# Reviewing a minibinder for a Eubacteriales anti-sigma factor antagonist

Target, an anti-sigma factor antagonist from Eubacteriales (possibly a single domain): MEVMFRSSGNVLITLLRGDIDHHTASALRHTIDQSMKEFGCSDLVMDFSGVGFMDSAGIGVVLGRYKKMVKSGGRICISGCSPHVARLLEMAGVFSLVQQADTQRQAELMLQSAPQMTGEV

Starting minibinder, 71 residues: RLSREAVEDFFRRFRDNYPEHVRFAVSRSPSGVERLESEDGNLRITYDPKSNVLTLYYRGDLSALAALLAQ

The predicted pose of the binder on its target:
């Protein structure tokens, strides 16, 4: 399994490479949570462009991060899903809760701009 | 923005707690990017103070990475 974390302002960009299953899901969850802390980030991009296989444990990782982001007031966006991964997440109802972008850059830009659009008063 | 102290602490934890006898290279690029790299190629941390961008690359057992990050 390979992971890459990069800070972009308050957004943690997470690139995943390899399979996500019950063997890797717990550690992946923990590394994301700790990296959010260590990098000082409040928002999360999960990029799935390097993920070939994912099972229901991967759905749990995504939904768990969504719940943590809601509780902390942050946002999450996912990007780079293959048709198979996208179908799995769609069937699990993930896209009704979590934003999706086609590319990692698009996801990054969406999270950097959205909550700062008002505040005139 | 990450403080300089937080970045130095982050680099130190990986250098000091990475398993066993893995050697590390510490370097600074001509543009000022700071880098910690394991000789096995499985861990790389960079910090660019101009952009305040921190990166971490890891290849291997994520449980080991999770333990390092939890320090």
């Amino acid at each position: 399994m390979e992971v890459m974390f990069r800070s972009s302002g308050n957004v943690l960009i997470t690139l995943l490479r390899g399979d996500i299953d019950h063997h890797t899901a717990s550690a992946l969850r923990h590394t994301i949570d700790q990296s959010m802390k260590e990098f000082g980030c409040s928002d999360l991009v999960m990029d799935f462009s390097g993920v070939g296989f994912m099972d229901s444990a991967g759905i749990g990782v995504v939904l768990g991060r969504y719940k943590k982001m809601v509780k902390s007031g942050g946002r999450i966006c996912i990007s780079g899903c293959s048709p198979h991964v996208a179908r799995l997440l769609e069937m699990a109802g993930v896209f009704s809760l979590v934003q999706q972008a086609d590319t990692q850059r698009q996801a990054e830009l969406m999270l950097q701009s959205a909550p700062q659009m008002t505040g005139e008063v | 923005r990450l403080s300089r102290e937080a970045v130095e602490d982050f680099f130190r934890r990986f250098r000091d707690n990475y398993p066993e006898h893995v050697r590390f290279a510490v370097s600074r690029s001509p543009s000022g990017v700071e880098r910690l790299e394991s000789e096995d190629g499985n861990l790389r941390i960079t910090y660019d103070p101009k952009s305040n961008v921190l990166t971490l690359y890891y290849r291997g057992d994520l449980s080991a990475l999770a333990a390092l990050l939890a320090q």

The site combines a strand, target M1 to S7, with a helical face running from target A27 to F39. The binder's strand 4 pairs with that strand through backbone hydrogen bonds from L54, L56, Y58 and G60. Its helix 2 lays L62, L65 and L69 along the helical face, while binder L2, F10 and R13 gather around target E38 and F39.

All structures and outcomes here are model predictions, not experimental measurements. Each variant is compared with the working design, the best so far, which is initially the starting sequence.

## The paired strand and its flanking helices

Probably, R13S, S63M and L69F leave the binder holding the target less tightly. Binder M63 now rests against target A27, and F69 adds target E38 to the leucine's contacts with T31 and Q34. Serine, however, is too short and lacks the charge to keep arginine's salt bridge to target E38, a loss that may outweigh the extra packing.

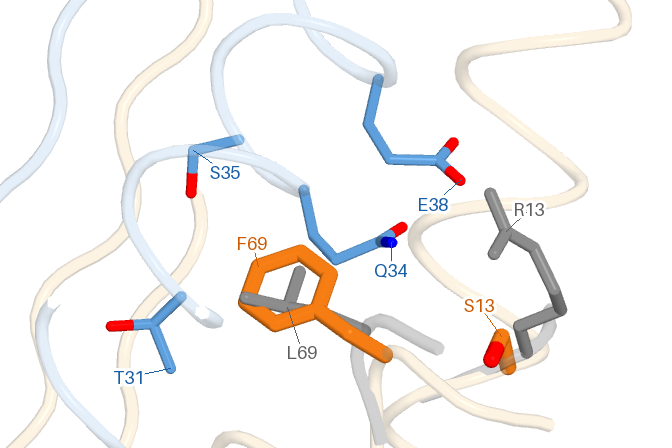
L69F and R13S near target T31, Q34, S35 and E38, with old side chains gray, new ones orange and target residues blue. Only one of the repeated predictions is pictured each time, with dashes for its possible hydrogen bonds; only those that persist from model to model count as bonds in the text.

By the model's reckoning, the T55N, L56Q and Y58F variant is a much weaker binder. The backbone pairing survives, and binder F58 and Y57 add contacts with target V3 and M4, respectively. The contact pattern does not explain the drop, though putting a polar glutamine against the ring of target F5 is a plausible cost.

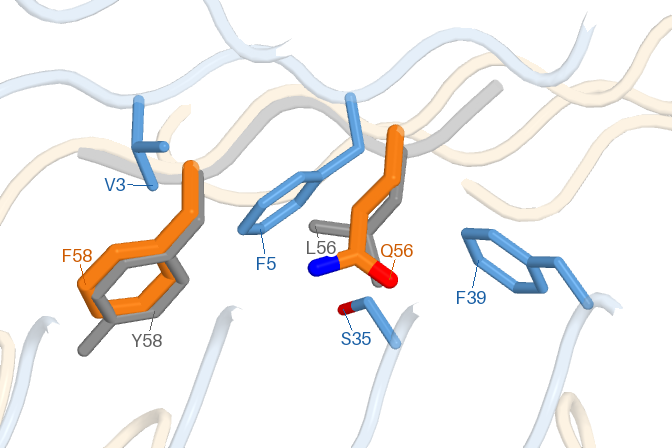
L56Q and Y58F with target V3, F5, S35 and F39.

With R59Y, L65F and A66V in place, predicted binding is far weaker than for the working design. The model cannot place this variant reliably, so its contacts are unknown. The swaps remove the arginine lying against acidic target E2 and enlarge two side chains near target T31, and either could disturb the fit.

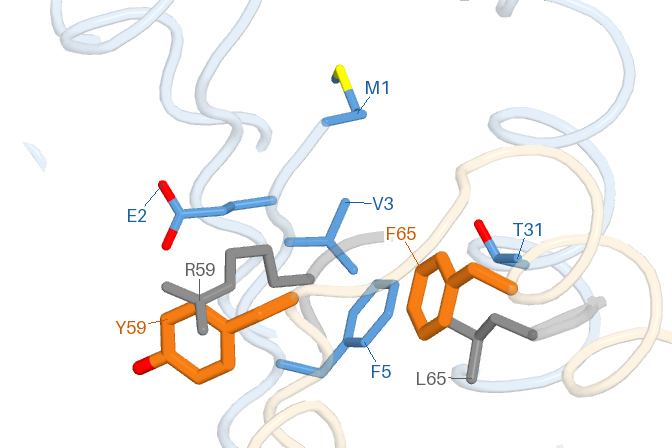
L65F and R59Y near target M1, E2, V3, F5 and T31, with the variant laid onto the earlier design's pose.

V53K, Y58L and R59L probably loosen binding. The binder adopts a different pose: position 53 moves from target R6 to M4, the backbone at 58 pairs with target M1 instead of V3, and L59 has no lasting contact. The strand appears to have slipped out of register, perhaps helped by repulsion between the new lysine and target R6.

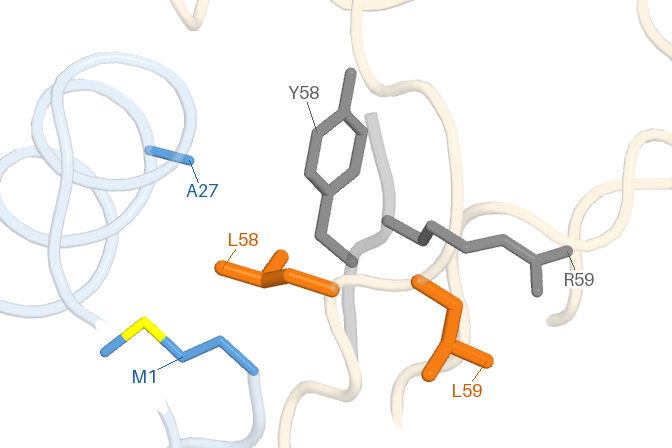
Y58L and R59L near target M1 and A27, with the old binder laid onto the new pose.

The model rates the V53L, L54A and T55L variant a far weaker binder. Positions 53 and 55 both leave target R6, with L53 only grazing target S7 and S8, and L55 turning to target M4. Binder A54 still bonds to target S7 and touches F39, but offers that ring much less nonpolar surface than leucine.

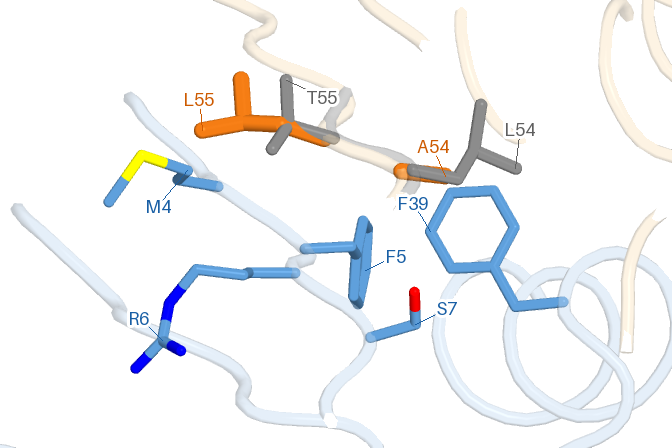
L54A and T55L with target M4, F5, R6, S7 and F39.

## Helix 2 and the ends of the strand

With R59Y, A66G and L69Q, binding is expected to be much weaker. No dependable pose emerges. Glycine tends to destabilize a helix, and glutamine replaces a leucine that covered target T31 and Q34. R59Y also recurs from the earlier variant that could not be placed, making it another suspect.

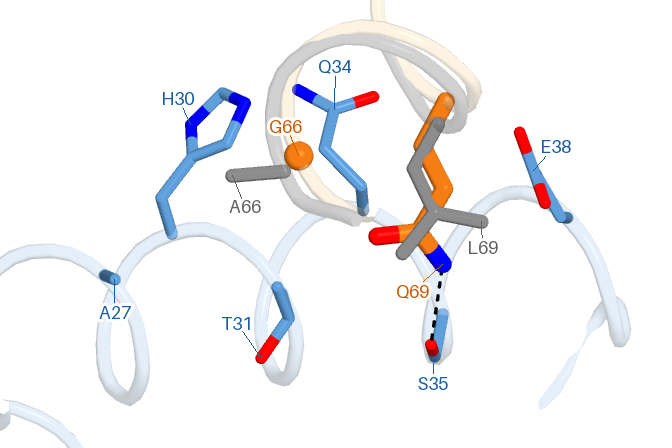
L69Q and A66G near target A27, H30, T31, Q34, S35 and E38.

Probably, R13Y, L54M and R59Q leave the binder gripping far less tightly. Binder M54 keeps the leucine's contacts and Q59 stays against target E2, but Y13 loses the salt bridge to target E38. Binder T55 also moves from target R6 to M4, and L62 lets go of target A27. Removing positive charge beside both glutamates may be part of the cost.

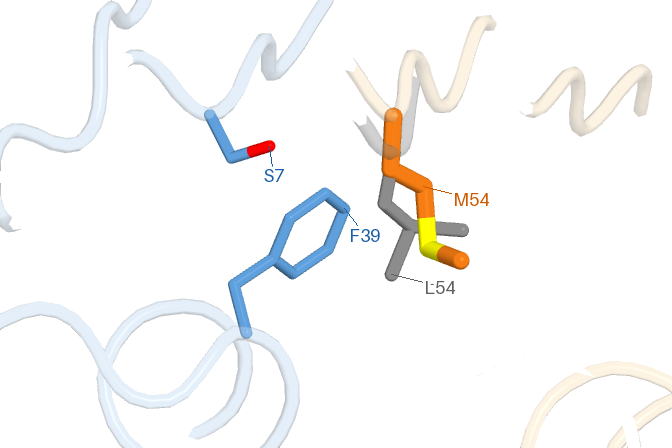
L54M with target S7 and F39.

By the model's reckoning, the L2M, R59E and L62N variant binds much more weakly. Its position on the target is uncertain. Glutamate would put like charges together at target E2, and asparagine is a poor match for the nonpolar patch of target M1, V3, A27 and L28 that binder L62 fills.

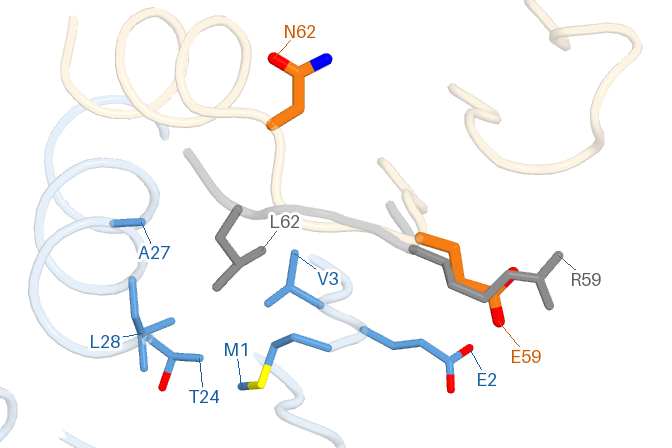
L62N and R59E near target M1, E2, V3, T24, A27 and L28, with the variant laid onto the earlier design's pose.

With R1G, D9R and T55I in place, predicted binding is stronger. Binder G1 makes a backbone hydrogen bond with target G40, where arginine had no stable contact. I55 keeps target R6 and adds M4, plausibly because isoleucine suits a strand and offers more nonpolar surface than threonine. Position 9 has no steady contact before or after. Credit cannot be divided, and all three swaps enter the working design.

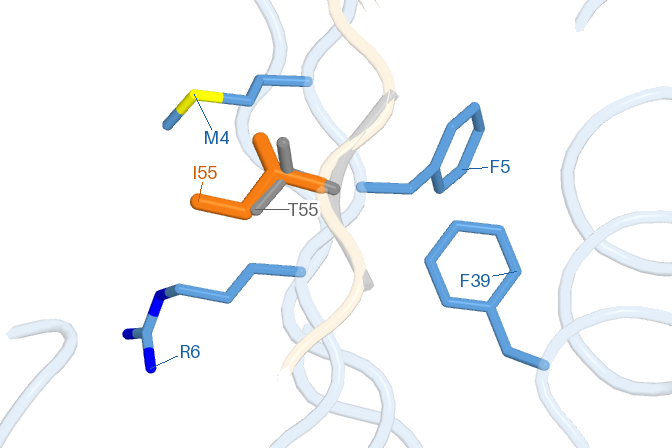
T55I with target M4, F5, R6 and F39.

## Side chains along strand 4

L56I, Y58N and S63H probably weaken binding greatly. Positions 56 and 58 keep their pairing, and binder H63 meets target A27 and bonds to the backbone of target H23. Binder G1 also gains a bond to target N10. However, binder F10 loses target F39, Y57 loses packing against target E2, and G60 loses its backbone bond to target M1, suggesting that the strand's end frays.

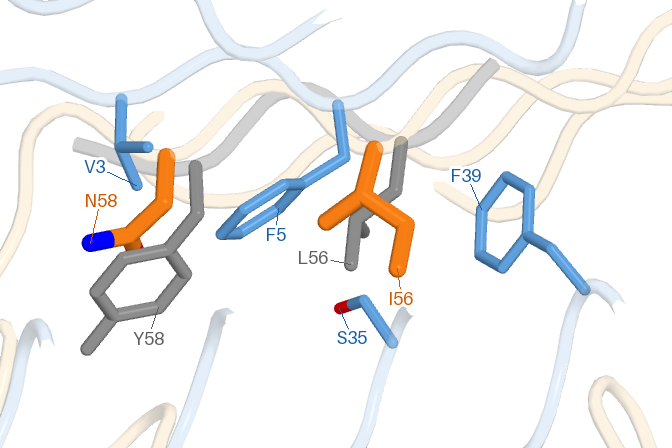
L56I and Y58N with target V3, F5, S35 and F39.

The model makes the L54P, Y58R and L69Q variant a much weaker binder, and cannot settle on a pose. Proline lacks the backbone NH that binder L54 can offer target S7, so it could break the pairing. L69Q has now appeared in two unplaced variants and may contribute too.

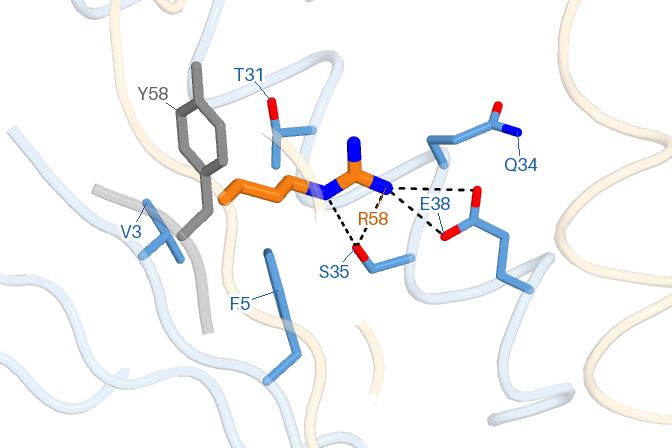
Y58R near target V3, F5, T31, Q34, S35 and E38.

With F10Y, I55Y and G60A, binding is predicted to be far weaker. Binder Y10 gains a hydrogen bond to target S35, but the pose shifts. A60 loses the backbone bond to target M1, positions 53 and 55 leave target R6, and binder R13 loses its salt bridge. Added bulk may push the binder out of its seat, though which swap does so is unclear.

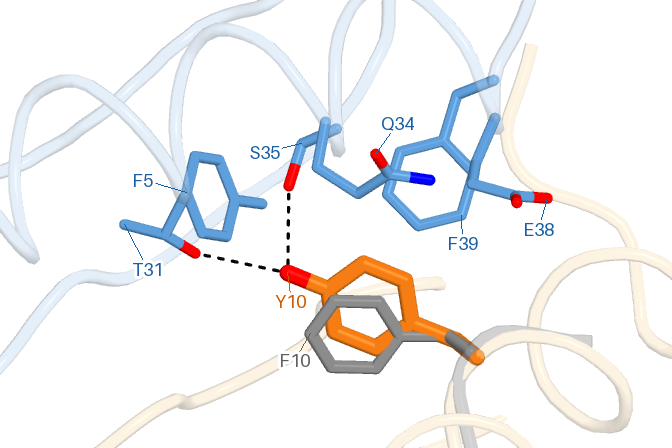
F10Y near target F5, T31, Q34, S35, E38 and F39, with the old binder laid onto the new pose.

Probably, L2W, L56E and R59L leave the binder much less tightly bound. Binder W2 adds contact with target E38, but E56 abandons target F5 and F39 for M4. The pairing shifts, with binder Y57 now bonding to target F5 and L59 to target V3. A charged side chain may be unwelcome between the two rings, though R59L also accompanied the earlier slip in register.

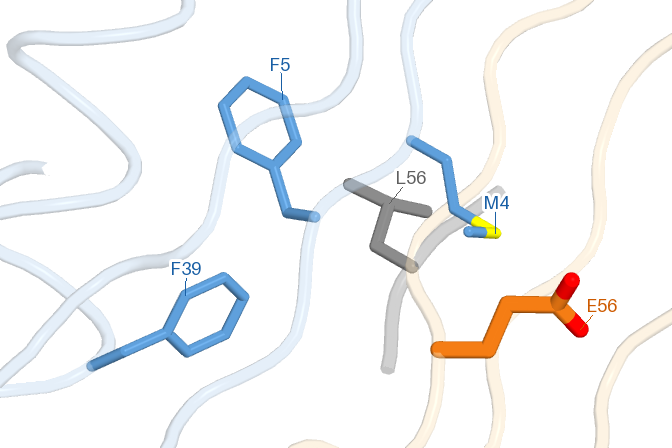
L56E with target M4, F5 and F39.

By the model's reckoning, the L54Q, I55D and A66L variant is a weaker binder. Binder Q54 still bonds to target S7, and L66 reaches target H30, while binder L62 loses target A27. D55 stays against target R6 without forming a salt bridge and gives up target M4. The strand likely misses the nonpolar surface of its leucine and isoleucine.

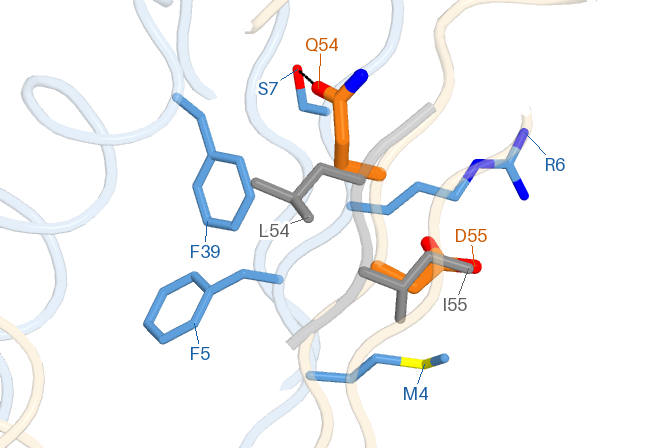
L54Q and I55D with target M4, F5, R6, S7 and F39.

With E8D, R23P and V53T in place, predicted binding is stronger. Binder T53 lies against target R6 as valine did, and positions 8 and 23 make no steady contact before or after, so the contacts do not explain the gain. Threonine's hydroxyl may suit the polar surroundings, or proline may stiffen its loop. All three swaps join the working design.

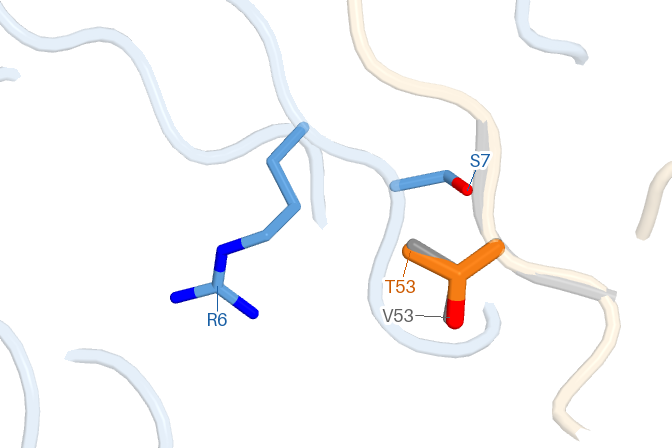
V53T with target R6 and S7.

## The surface around target V3 and T31

L2I, L65F and A66G probably loosen binding. Binder I2 keeps target F39, F65 extends from target T31 to V3 and F5, and R9 gains a salt bridge to target E38. G66 only brushes target T31 and may weaken helix 2 enough to offset those additions. Since L65F and A66G allow a pose here, suspicion grows around R59Y in the earlier unplaced variants.

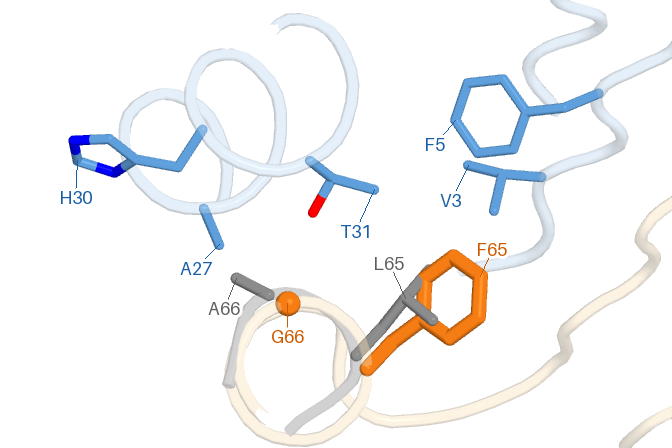
L65F and A66G with target V3, F5, A27, H30 and T31.

The model judges the T53V, L56I and L62I variant a far weaker binder. The restored V53 still meets target R6, but I56 loses side-chain contact with target F5. Binder I62 trades target L28 for T24 and T31. Isoleucine branches closer to the backbone than leucine, which may spoil the fit, although both variants carrying L56I include other swaps.

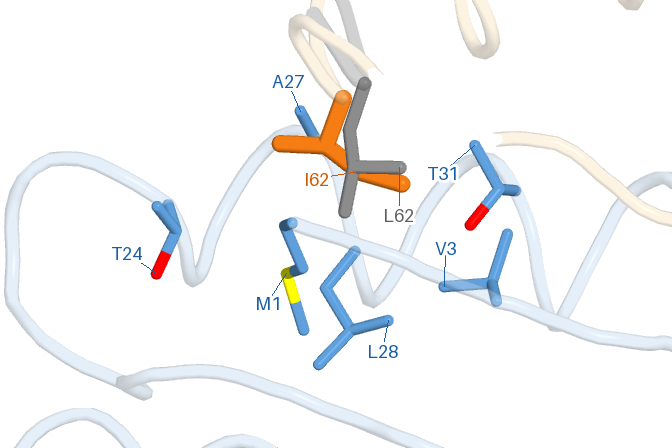
L62I with target M1, V3, T24, A27, L28 and T31.

With Y57F, L62F and L69M, binding is expected to be weaker. Without its hydroxyl, binder F57 cannot hydrogen-bond to target E2. F62 gains target E2 but loses A27, M69 adds target S35, and binder L56 loses target F39. The missing bond and the larger ring at 62 are both plausible costs.

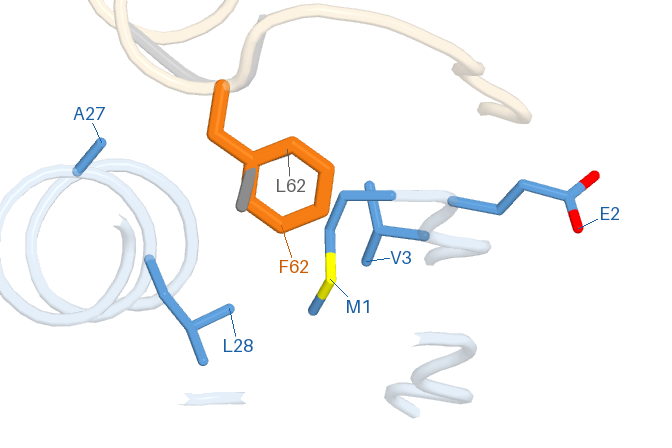
L62F with target M1, E2, V3, A27 and L28.

Probably, G1N, R13L and Y58R leave the binder holding far less tightly. Binder N1 loses the glycine's hydrogen bonds to target G40 and N10, and L13 cannot keep the salt bridge to target E38. Binder R9 forms one instead, apparently without making up for the changes. R58 retains the backbone bond to target V3, so the contacts say little about its role.

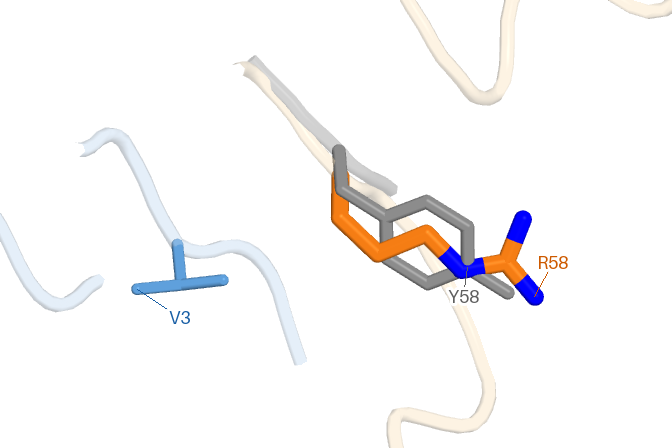
Y58R with target V3.

## What this target wants

The best design overall carries R1G, E8D, D9R, R23P, V53T and T55I. It is predicted to bind more strongly than the start, with a confidently modelled interface.

Final sequence: GLSREAVDRFFRRFRDNYPEHVPFAVSRSPSGVERLESEDGNLRITYDPKSNTLILYYRGDLSALAALLAQ

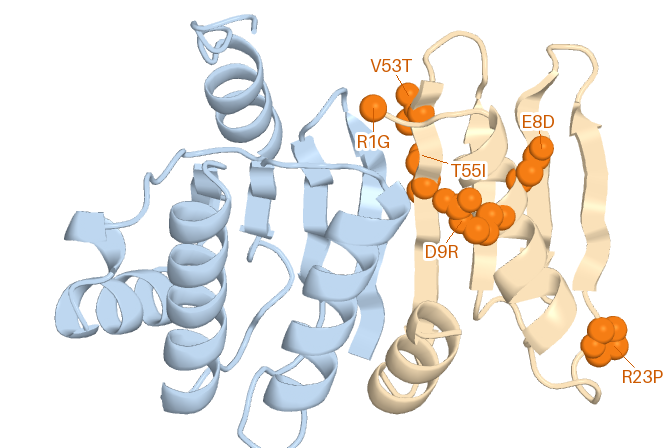
The whole final complex, with the target pale blue, the binder pale orange and side chains that differ from the start shown as orange spheres.

Because every variant combines swaps, preferences at single positions remain inferences. The predictions favor a strand held in register, with binder positions 54, 56, 58 and 60 paired to target S7, F5, V3 and M1. They favor leucine at 54 and 56 against the target's phenylalanines, tyrosine at 58 and glycine at 60. On the strand's other face, T53 and I55 cover target R6 and M4, while Y57 and R59 offer a hydroxyl and a positive charge to target E2.

Beyond the strand, the predictions favor leucines at binder 62, 65 and 69 along the target's helical face, with alanine at 66. Binder L2 and F10 cover target F39, R13 pairs with target E38, and G1 bonds to the target's loops.

They disfavor proline in the paired strand, polar replacements for the interface leucines, and removal of either binder R13 or R59. Extra contacts from larger side chains are a poor guide, since they repeatedly accompany weaker predicted binding.